# Editing a minibinder against a YCII-related domain-containing protein

The target was a YCII-related domain-containing protein from Bacillota.

Target sequence: MSDNTESKTTSKMHFMLKSTPPRTTFHQDMTEEERDIMLNHIAYWTDKQKQGIALVFGPVLNPTAPQGLAIIEVENEAQVPILIAEDPAVITGIMTTEFYPMLATLPNQHA

Starting binder sequence: SERIERLRREIEELLDELVDLPEGDRETLEAMLERANSIDDPDVAIYALNWVKFVAEYELKEQERQ

Co-folded model of the target and the binder:
Amino acid sequence: MSDNTESKTTSKMHFMLKSTPPRTTFHQDMTEEERDIMLNHIAYWTDKQKQGIALVFGPVLNPTAPQGLAIIEVENEAQVPILIAEDPAVITGIMTTEFYPMLATLPNQHA
Amino acid sequence: SERIERLRREIEELLDELVDLPEGDRETLEAMLERANSIDDPDVAIYALNWVKFVAEYELKEQERQ
């Protein structure tokens, strides 16, 4: 008798991550060091997108309240603080990231 | 705006250097640029263009590592 069906029943969970830059003018006045950190930040989330963890990520284009956004899909909530803590922008302290659970209404993954 | 035009030129130069970028990724990046180019508010446009530039720079660094 084989009991190998557990992985088939694992439900995916979704979270919205909201990252706040260090100042409202950040997109205009980044230092060279801050730009290097942001390149690493983009590399990190691009890798998560290629893994299927980040479904979409990018800037919310509101210049008076600029924010980064990521929608993630994980197998358990404990993964979320770890994903946040490993983001280079969080490690260096230039962004602070909050997360909130969400329900994903995403009917199509074939395109 | 001179800053916006500089960003556009820098992005176009980066796109010209991206010779190994998969077609789907190239189409996505070009669509982001086109969207940014259609923004009327200069502050929003600068924000969007800086992001497009970051993505292009990331892709170029990945290409150069291969």

Every structure and effect on binding described here was predicted by a model, not measured.

## Y47->S and Y58->D

The first candidate combined Y47->S and Y58->D in binder helix 3, and predicted affinity stayed about level. Y47 had lain against target H27, P59, L61 and P66 and hydrogen-bonded to the Q67 backbone, whereas serine reached only H27. Aspartate at 58 kept target I42 and A43 but lost T46. Neither ring seemed essential, although a new contact between binder V44 and target L61 may have compensated. The starting design remained the baseline, the best design so far.

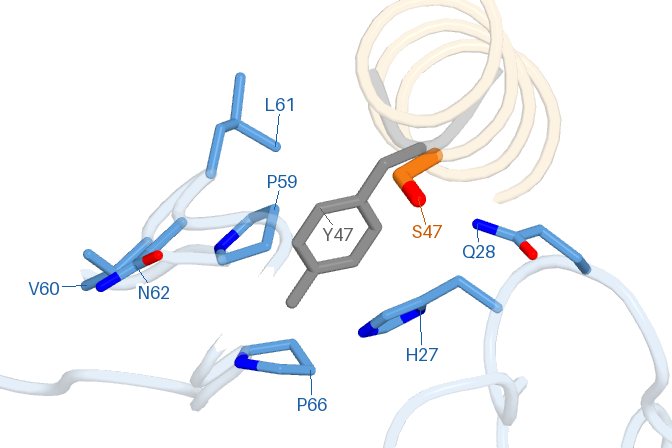
Y47->S, with the old side chain in gray, the new one in orange and target residues including H27, L61 and P66 in blue. Here and below, any dashes link polar atoms that lie close in one sampled model; the text follows the consensus of the predictions, so the two can differ.

## Y47->Q and A48->Y

With Y47->Q and A48->Y, the binder was less likely to bind, by the model. Glutamine retained target H27 and L61 but gave up P59, P66 and the backbone hydrogen bond. Tyrosine at 48, for all its bulk, met only target L61, as alanine had. Either edit could have been responsible, and neither was kept.

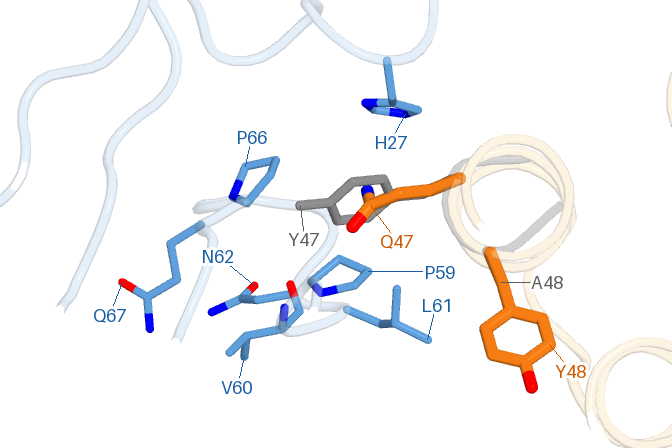
Y47->Q and A48->Y beside target H27, P59, L61 and P66.

## A48->M and Y58->W

Predicted affinity fell sharply with A48->M and Y58->W. In the baseline, A48 touched target L61, and Y58 rested on I42, A43 and T46 of a target helix. The model could not place this candidate reliably, leaving no new contacts to compare. Both side chains grew, so crowding was one possible cause.

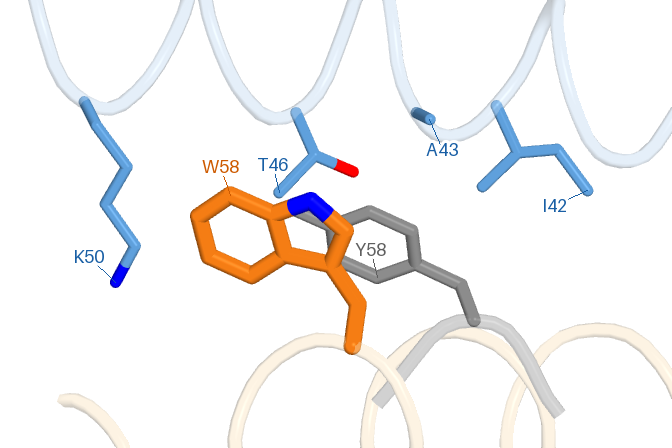
Y58->W with target I42, A43, T46 and K50.

## F54->K

F54->K, in helix 3, was expected to reduce affinity. Phenylalanine had nestled among target M30, R35, M38, L39 and I42, of which lysine kept only L39 and I42. The salt bridge from binder E57 to target R35 also disappeared, as did the hydrogen bond from binder N50 to the target H27 backbone. A positive charge probably suited neither this largely nonpolar patch nor its arginine.

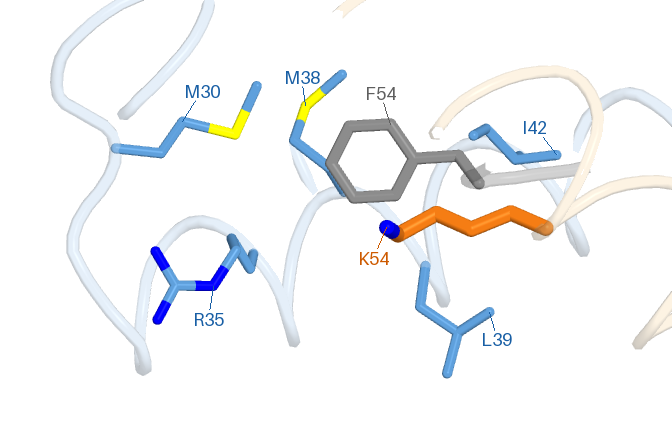
F54->K among target M30, R35, M38, L39 and I42.

## R3->K

R3->K, in helix 1, left predicted affinity about the same. Arginine and lysine each only grazed target Q28, so the edit preserved a positive charge at the rim of the interface. The baseline kept R3.

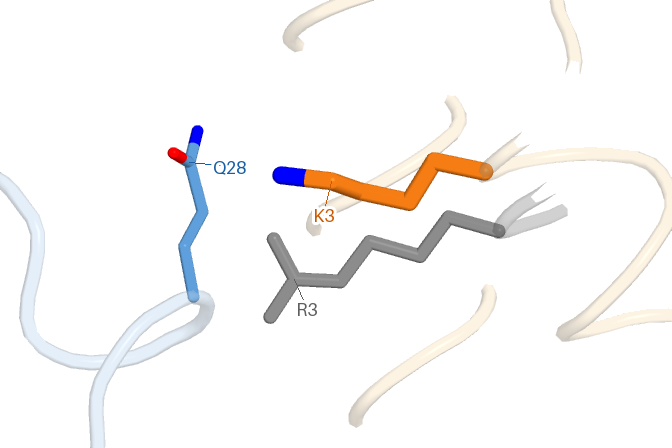
R3->K near target Q28.

## I46->Y and W51->E

By the model, I46->Y with W51->E made binding less likely. I46 had scarcely reached target H27, and tyrosine now leaned on target Q28. W51 had spanned target I42 and the strand residues F57, G58 and P59, but glutamate touched only P59. Binder N50 also lost its backbone hydrogen bond. Trading a broad ring for a charge on a nonpolar surface was a plausible cause, though the pair did not isolate it.

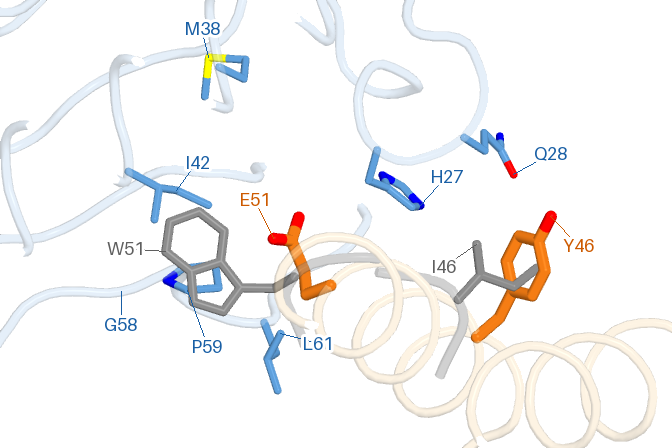
I46->Y and W51->E with target H27, Q28, I42, G58 and P59.

## Y47->N and W51->N

Together, Y47->N and W51->N were expected to reduce affinity greatly. The original rings had covered target residues including H27, I42, F57, P59 and L61, and the edited binder found no dependable placement. Small polar asparagines presumably could not bury that surface.

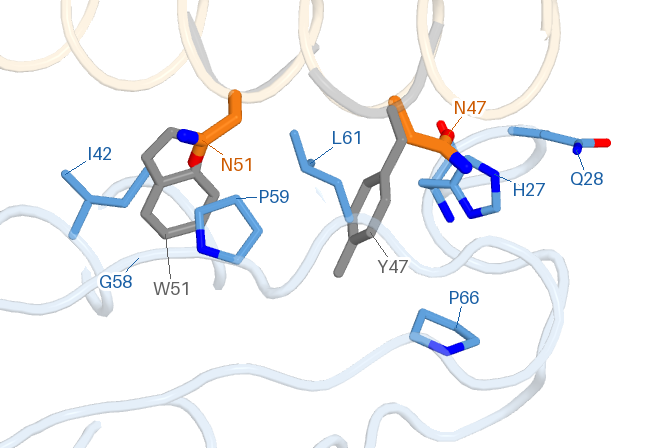
Y47->N and W51->N laid onto the baseline's pose, near target H27, I42, P59 and L61.

## Y47->M

Predicted affinity rose sharply with Y47->M. Methionine kept target H27, L61 and P66, relinquished P59 and the Q67 hydrogen bond, and added the loop residues N62 and P63. Nearby, binder D43 gained contact and a hydrogen bond with target H27, and binder V44 met target L61. A flexible nonpolar chain apparently fitted this loop better than a rigid ring. This candidate became the baseline.

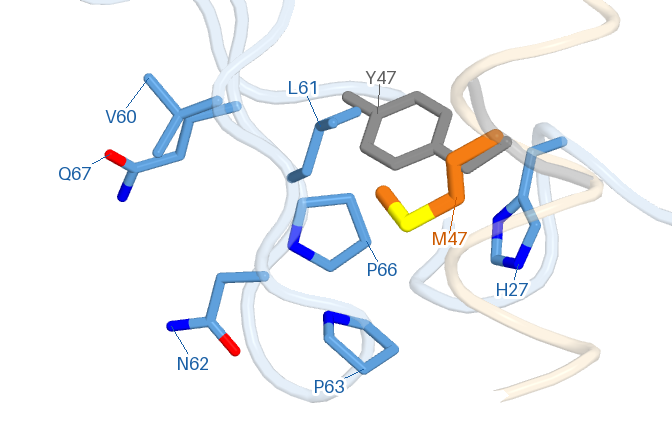
Y47->M beside target H27, L61, N62, P63 and P66.

## F54->M and Y58->I

Adding F54->M and Y58->I left the binder about as likely to bind, by the model. Methionine held the phenylalanine's target partners except M38, while isoleucine kept target I42 and A43 and exchanged T46 for L39. Binder D43 lost its hold on target H27. The target helix stayed under nonpolar cover, but a neutral pair can also conceal opposing effects. The pair was not adopted.

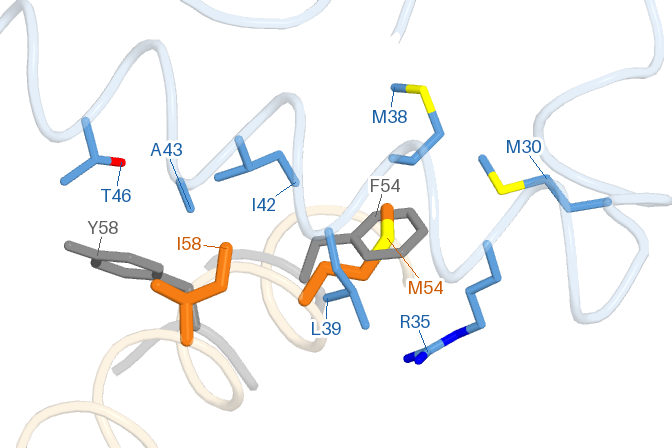
F54->M and Y58->I along target M38, L39, I42, A43 and T46.

## E57->F

Predicted affinity fell with E57->F in helix 3. In this baseline, glutamate only brushed target R35 and L39. Phenylalanine settled against L39, while binder D43 lost some contact with target H27. The new nonpolar contact perhaps failed to repay the removal of a negative charge near the target's arginine.

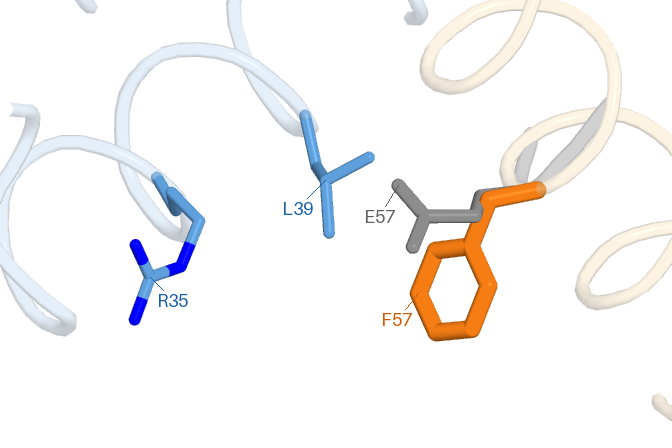
E57->F next to target R35 and L39.

## W51->I

The W51->I candidate was far less likely to bind, by the model. Isoleucine retained target P59 but lost I42, F57 and G58, and hydrogen bonds from binder R3 and D43 to target Q28 and H27, respectively, vanished too. Because isoleucine is also nonpolar, this single edit suggested that the site needed tryptophan's breadth to bridge the target's helix and strand.

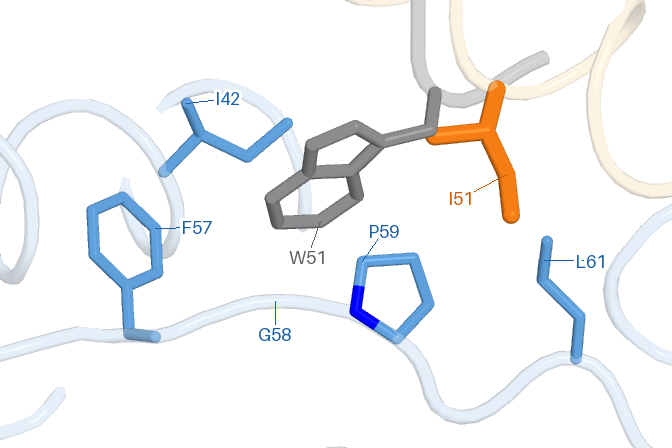
W51->I facing target I42, F57, G58 and P59.

## F54->V

F54->V was expected to reduce affinity. Valine still touched target M38, L39 and I42 but fell short of M30 and R35, and binder D43 lost its hydrogen bonds to target H27 and Q28. Position 54 seemed to require reach as well as nonpolar character.

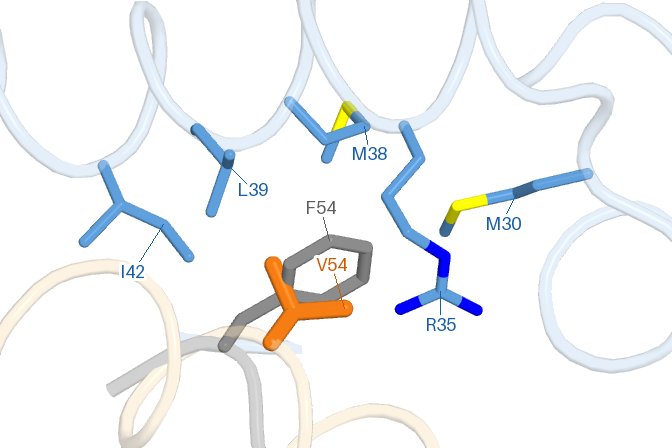
F54->V with target M30, R35, M38, L39 and I42.

## E64->R

E64->R, near the end of helix 3, made little difference to predicted affinity. Neither side chain engaged the target consistently, which probably explained why reversing the charge was tolerated. Binder Y58 slipped off target I42 without evident cost, and the baseline stood.

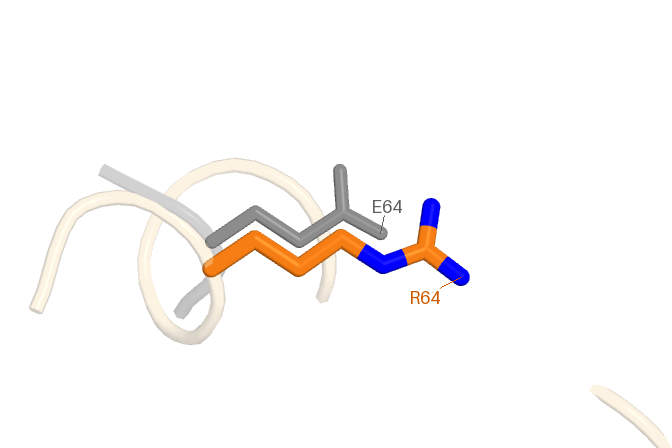
E64->R, with no target residue close enough to draw.

## D43->E and M47->Y

When D43->E accompanied M47->Y, predicted affinity fell steeply. The longer glutamate kept target P63 but lost aspartate's hydrogen bonds to H27 and Q28. Tyrosine lost target N62, regained P59 and hydrogen-bonded to the V60 backbone. Binder R3 and N50 also lost their bonds to the target backbone. Undoing the favorable methionine edit probably contributed, but the share due to D43->E was unknown.

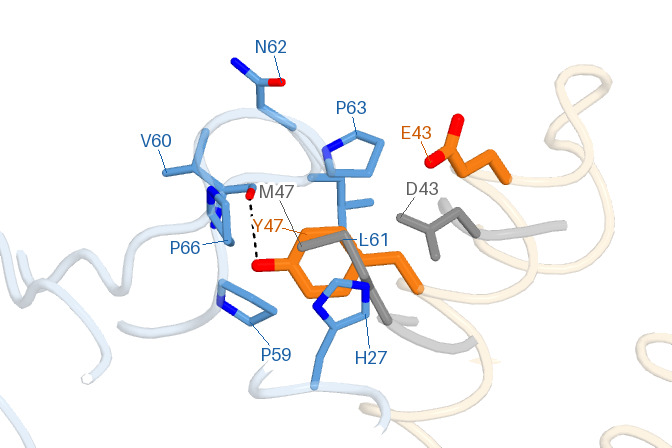
D43->E and M47->Y near target H27, V60, N62 and P63.

## F54->M

On its own, F54->M was expected to enhance affinity. Methionine kept target M30, R35 and L39 but no longer touched M38 or I42, and binder R3 and D43 also shed contacts. These losses did not explain the gain, though a flexible chain may have fitted more comfortably. The earlier neutral pairing now suggested that Y58->I had offset the benefit. M54 joined M47 in the baseline.

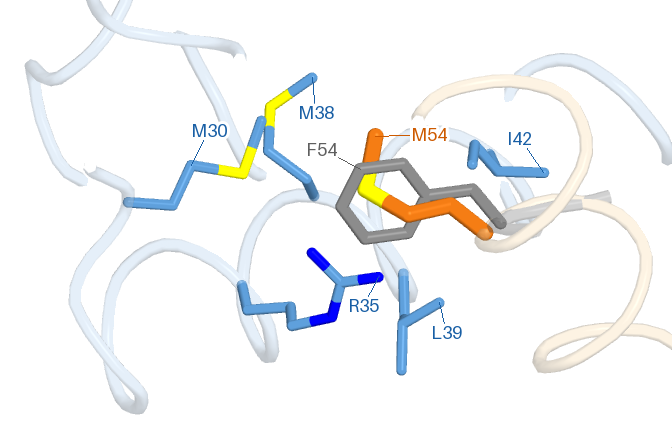
F54->M among target M30, R35, M38, L39 and I42.

## R3->K with M47 and M54 in place

On the new baseline, R3->K again left predicted affinity essentially unchanged. Both side chains made only glancing contact with target Q28, and arginine was retained.

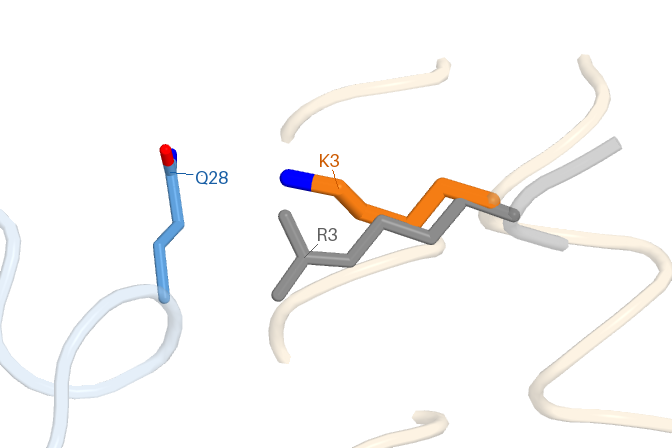
R3->K beside target Q28.

## M54->D

M54->D made the binder much less likely to bind, by the model. Aspartate formed a salt bridge with target R35 and still touched L39, but lost M30. Binder D43 and M47 also parted from target P63 and N62, respectively. Even a complementary charge apparently could not replace a long nonpolar chain, perhaps because stripping water from a carboxylate is costly.

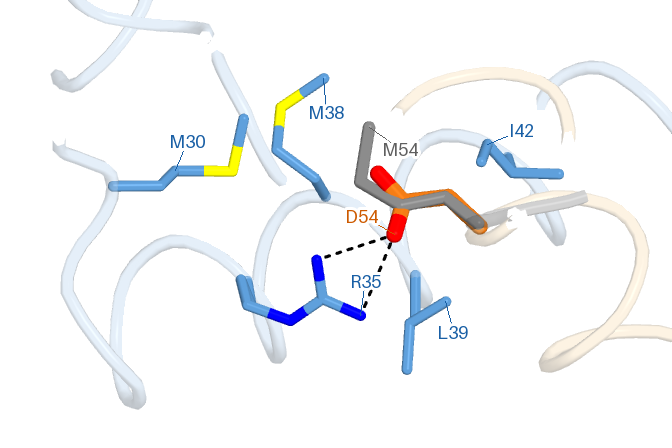
M54->D near target M30, R35 and L39.

## K53->Q and Y58->V

Predicted affinity rose with K53->Q and Y58->V, both in helix 3. Lysine had put a positive charge near target R35, whereas neutral glutamine hydrogen-bonded to it. Valine kept target I42 and A43 and traded T46 for L39. Binder D43 also gained a hydrogen bond to target Q28, and binder M54 reached target I42. Relief of repulsion was a reasonable explanation, but neither edit was tested alone. Both were carried forward.

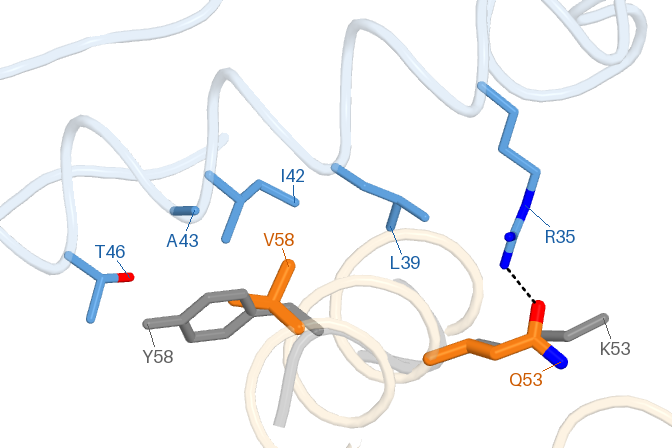
K53->Q and Y58->V with target R35, L39, I42 and A43.

## The final design: Y47->M, K53->Q, F54->M and Y58->V

This last baseline was the best design overall. By the model, it was far more likely to bind than the start, and its interface was predicted with confidence.

Final binder sequence: SERIERLRREIEELLDELVDLPEGDRETLEAMLERANSIDDPDVAIMALNWVQMVAEVELKEQERQ

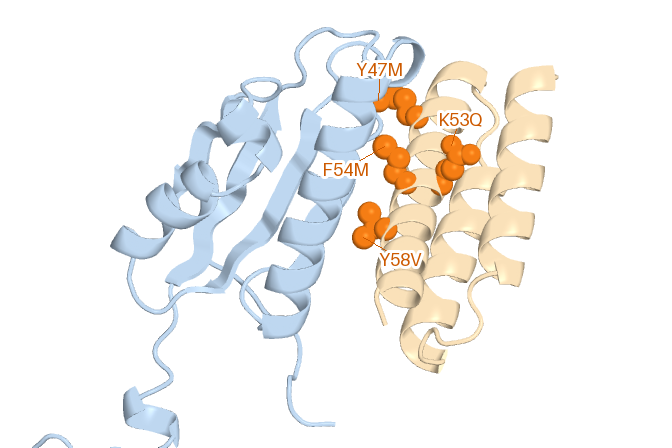
The final complex, with the target in pale blue, the binder in pale orange and side chains that differ from the start as orange spheres.

## What the predictions favored against this target

The predictions favored a nonpolar face on binder helix 3, built around positions 47, 51 and 54. Broad tryptophan suited 51, across target I42 and F57 through P59. Flexible methionine did best at 47, against target H27 and the loop around L61, and at 54, beside target M30, R35 and L39. Compact V44, A48, V55 and V58 completed the binder's face.

Polar residues lined its edge. Binder D43, N50 and R3 hydrogen-bonded to the target's H27 and Q28 region, while neutral Q53 and acidic E57 on the binder engaged target R35.

The predictions argued against shrinking binder W51, placing a charged or short side chain at 54, and replacing E57 with phenylalanine. Bulk at 48 also looked unfavorable, although that evidence came only from paired edits.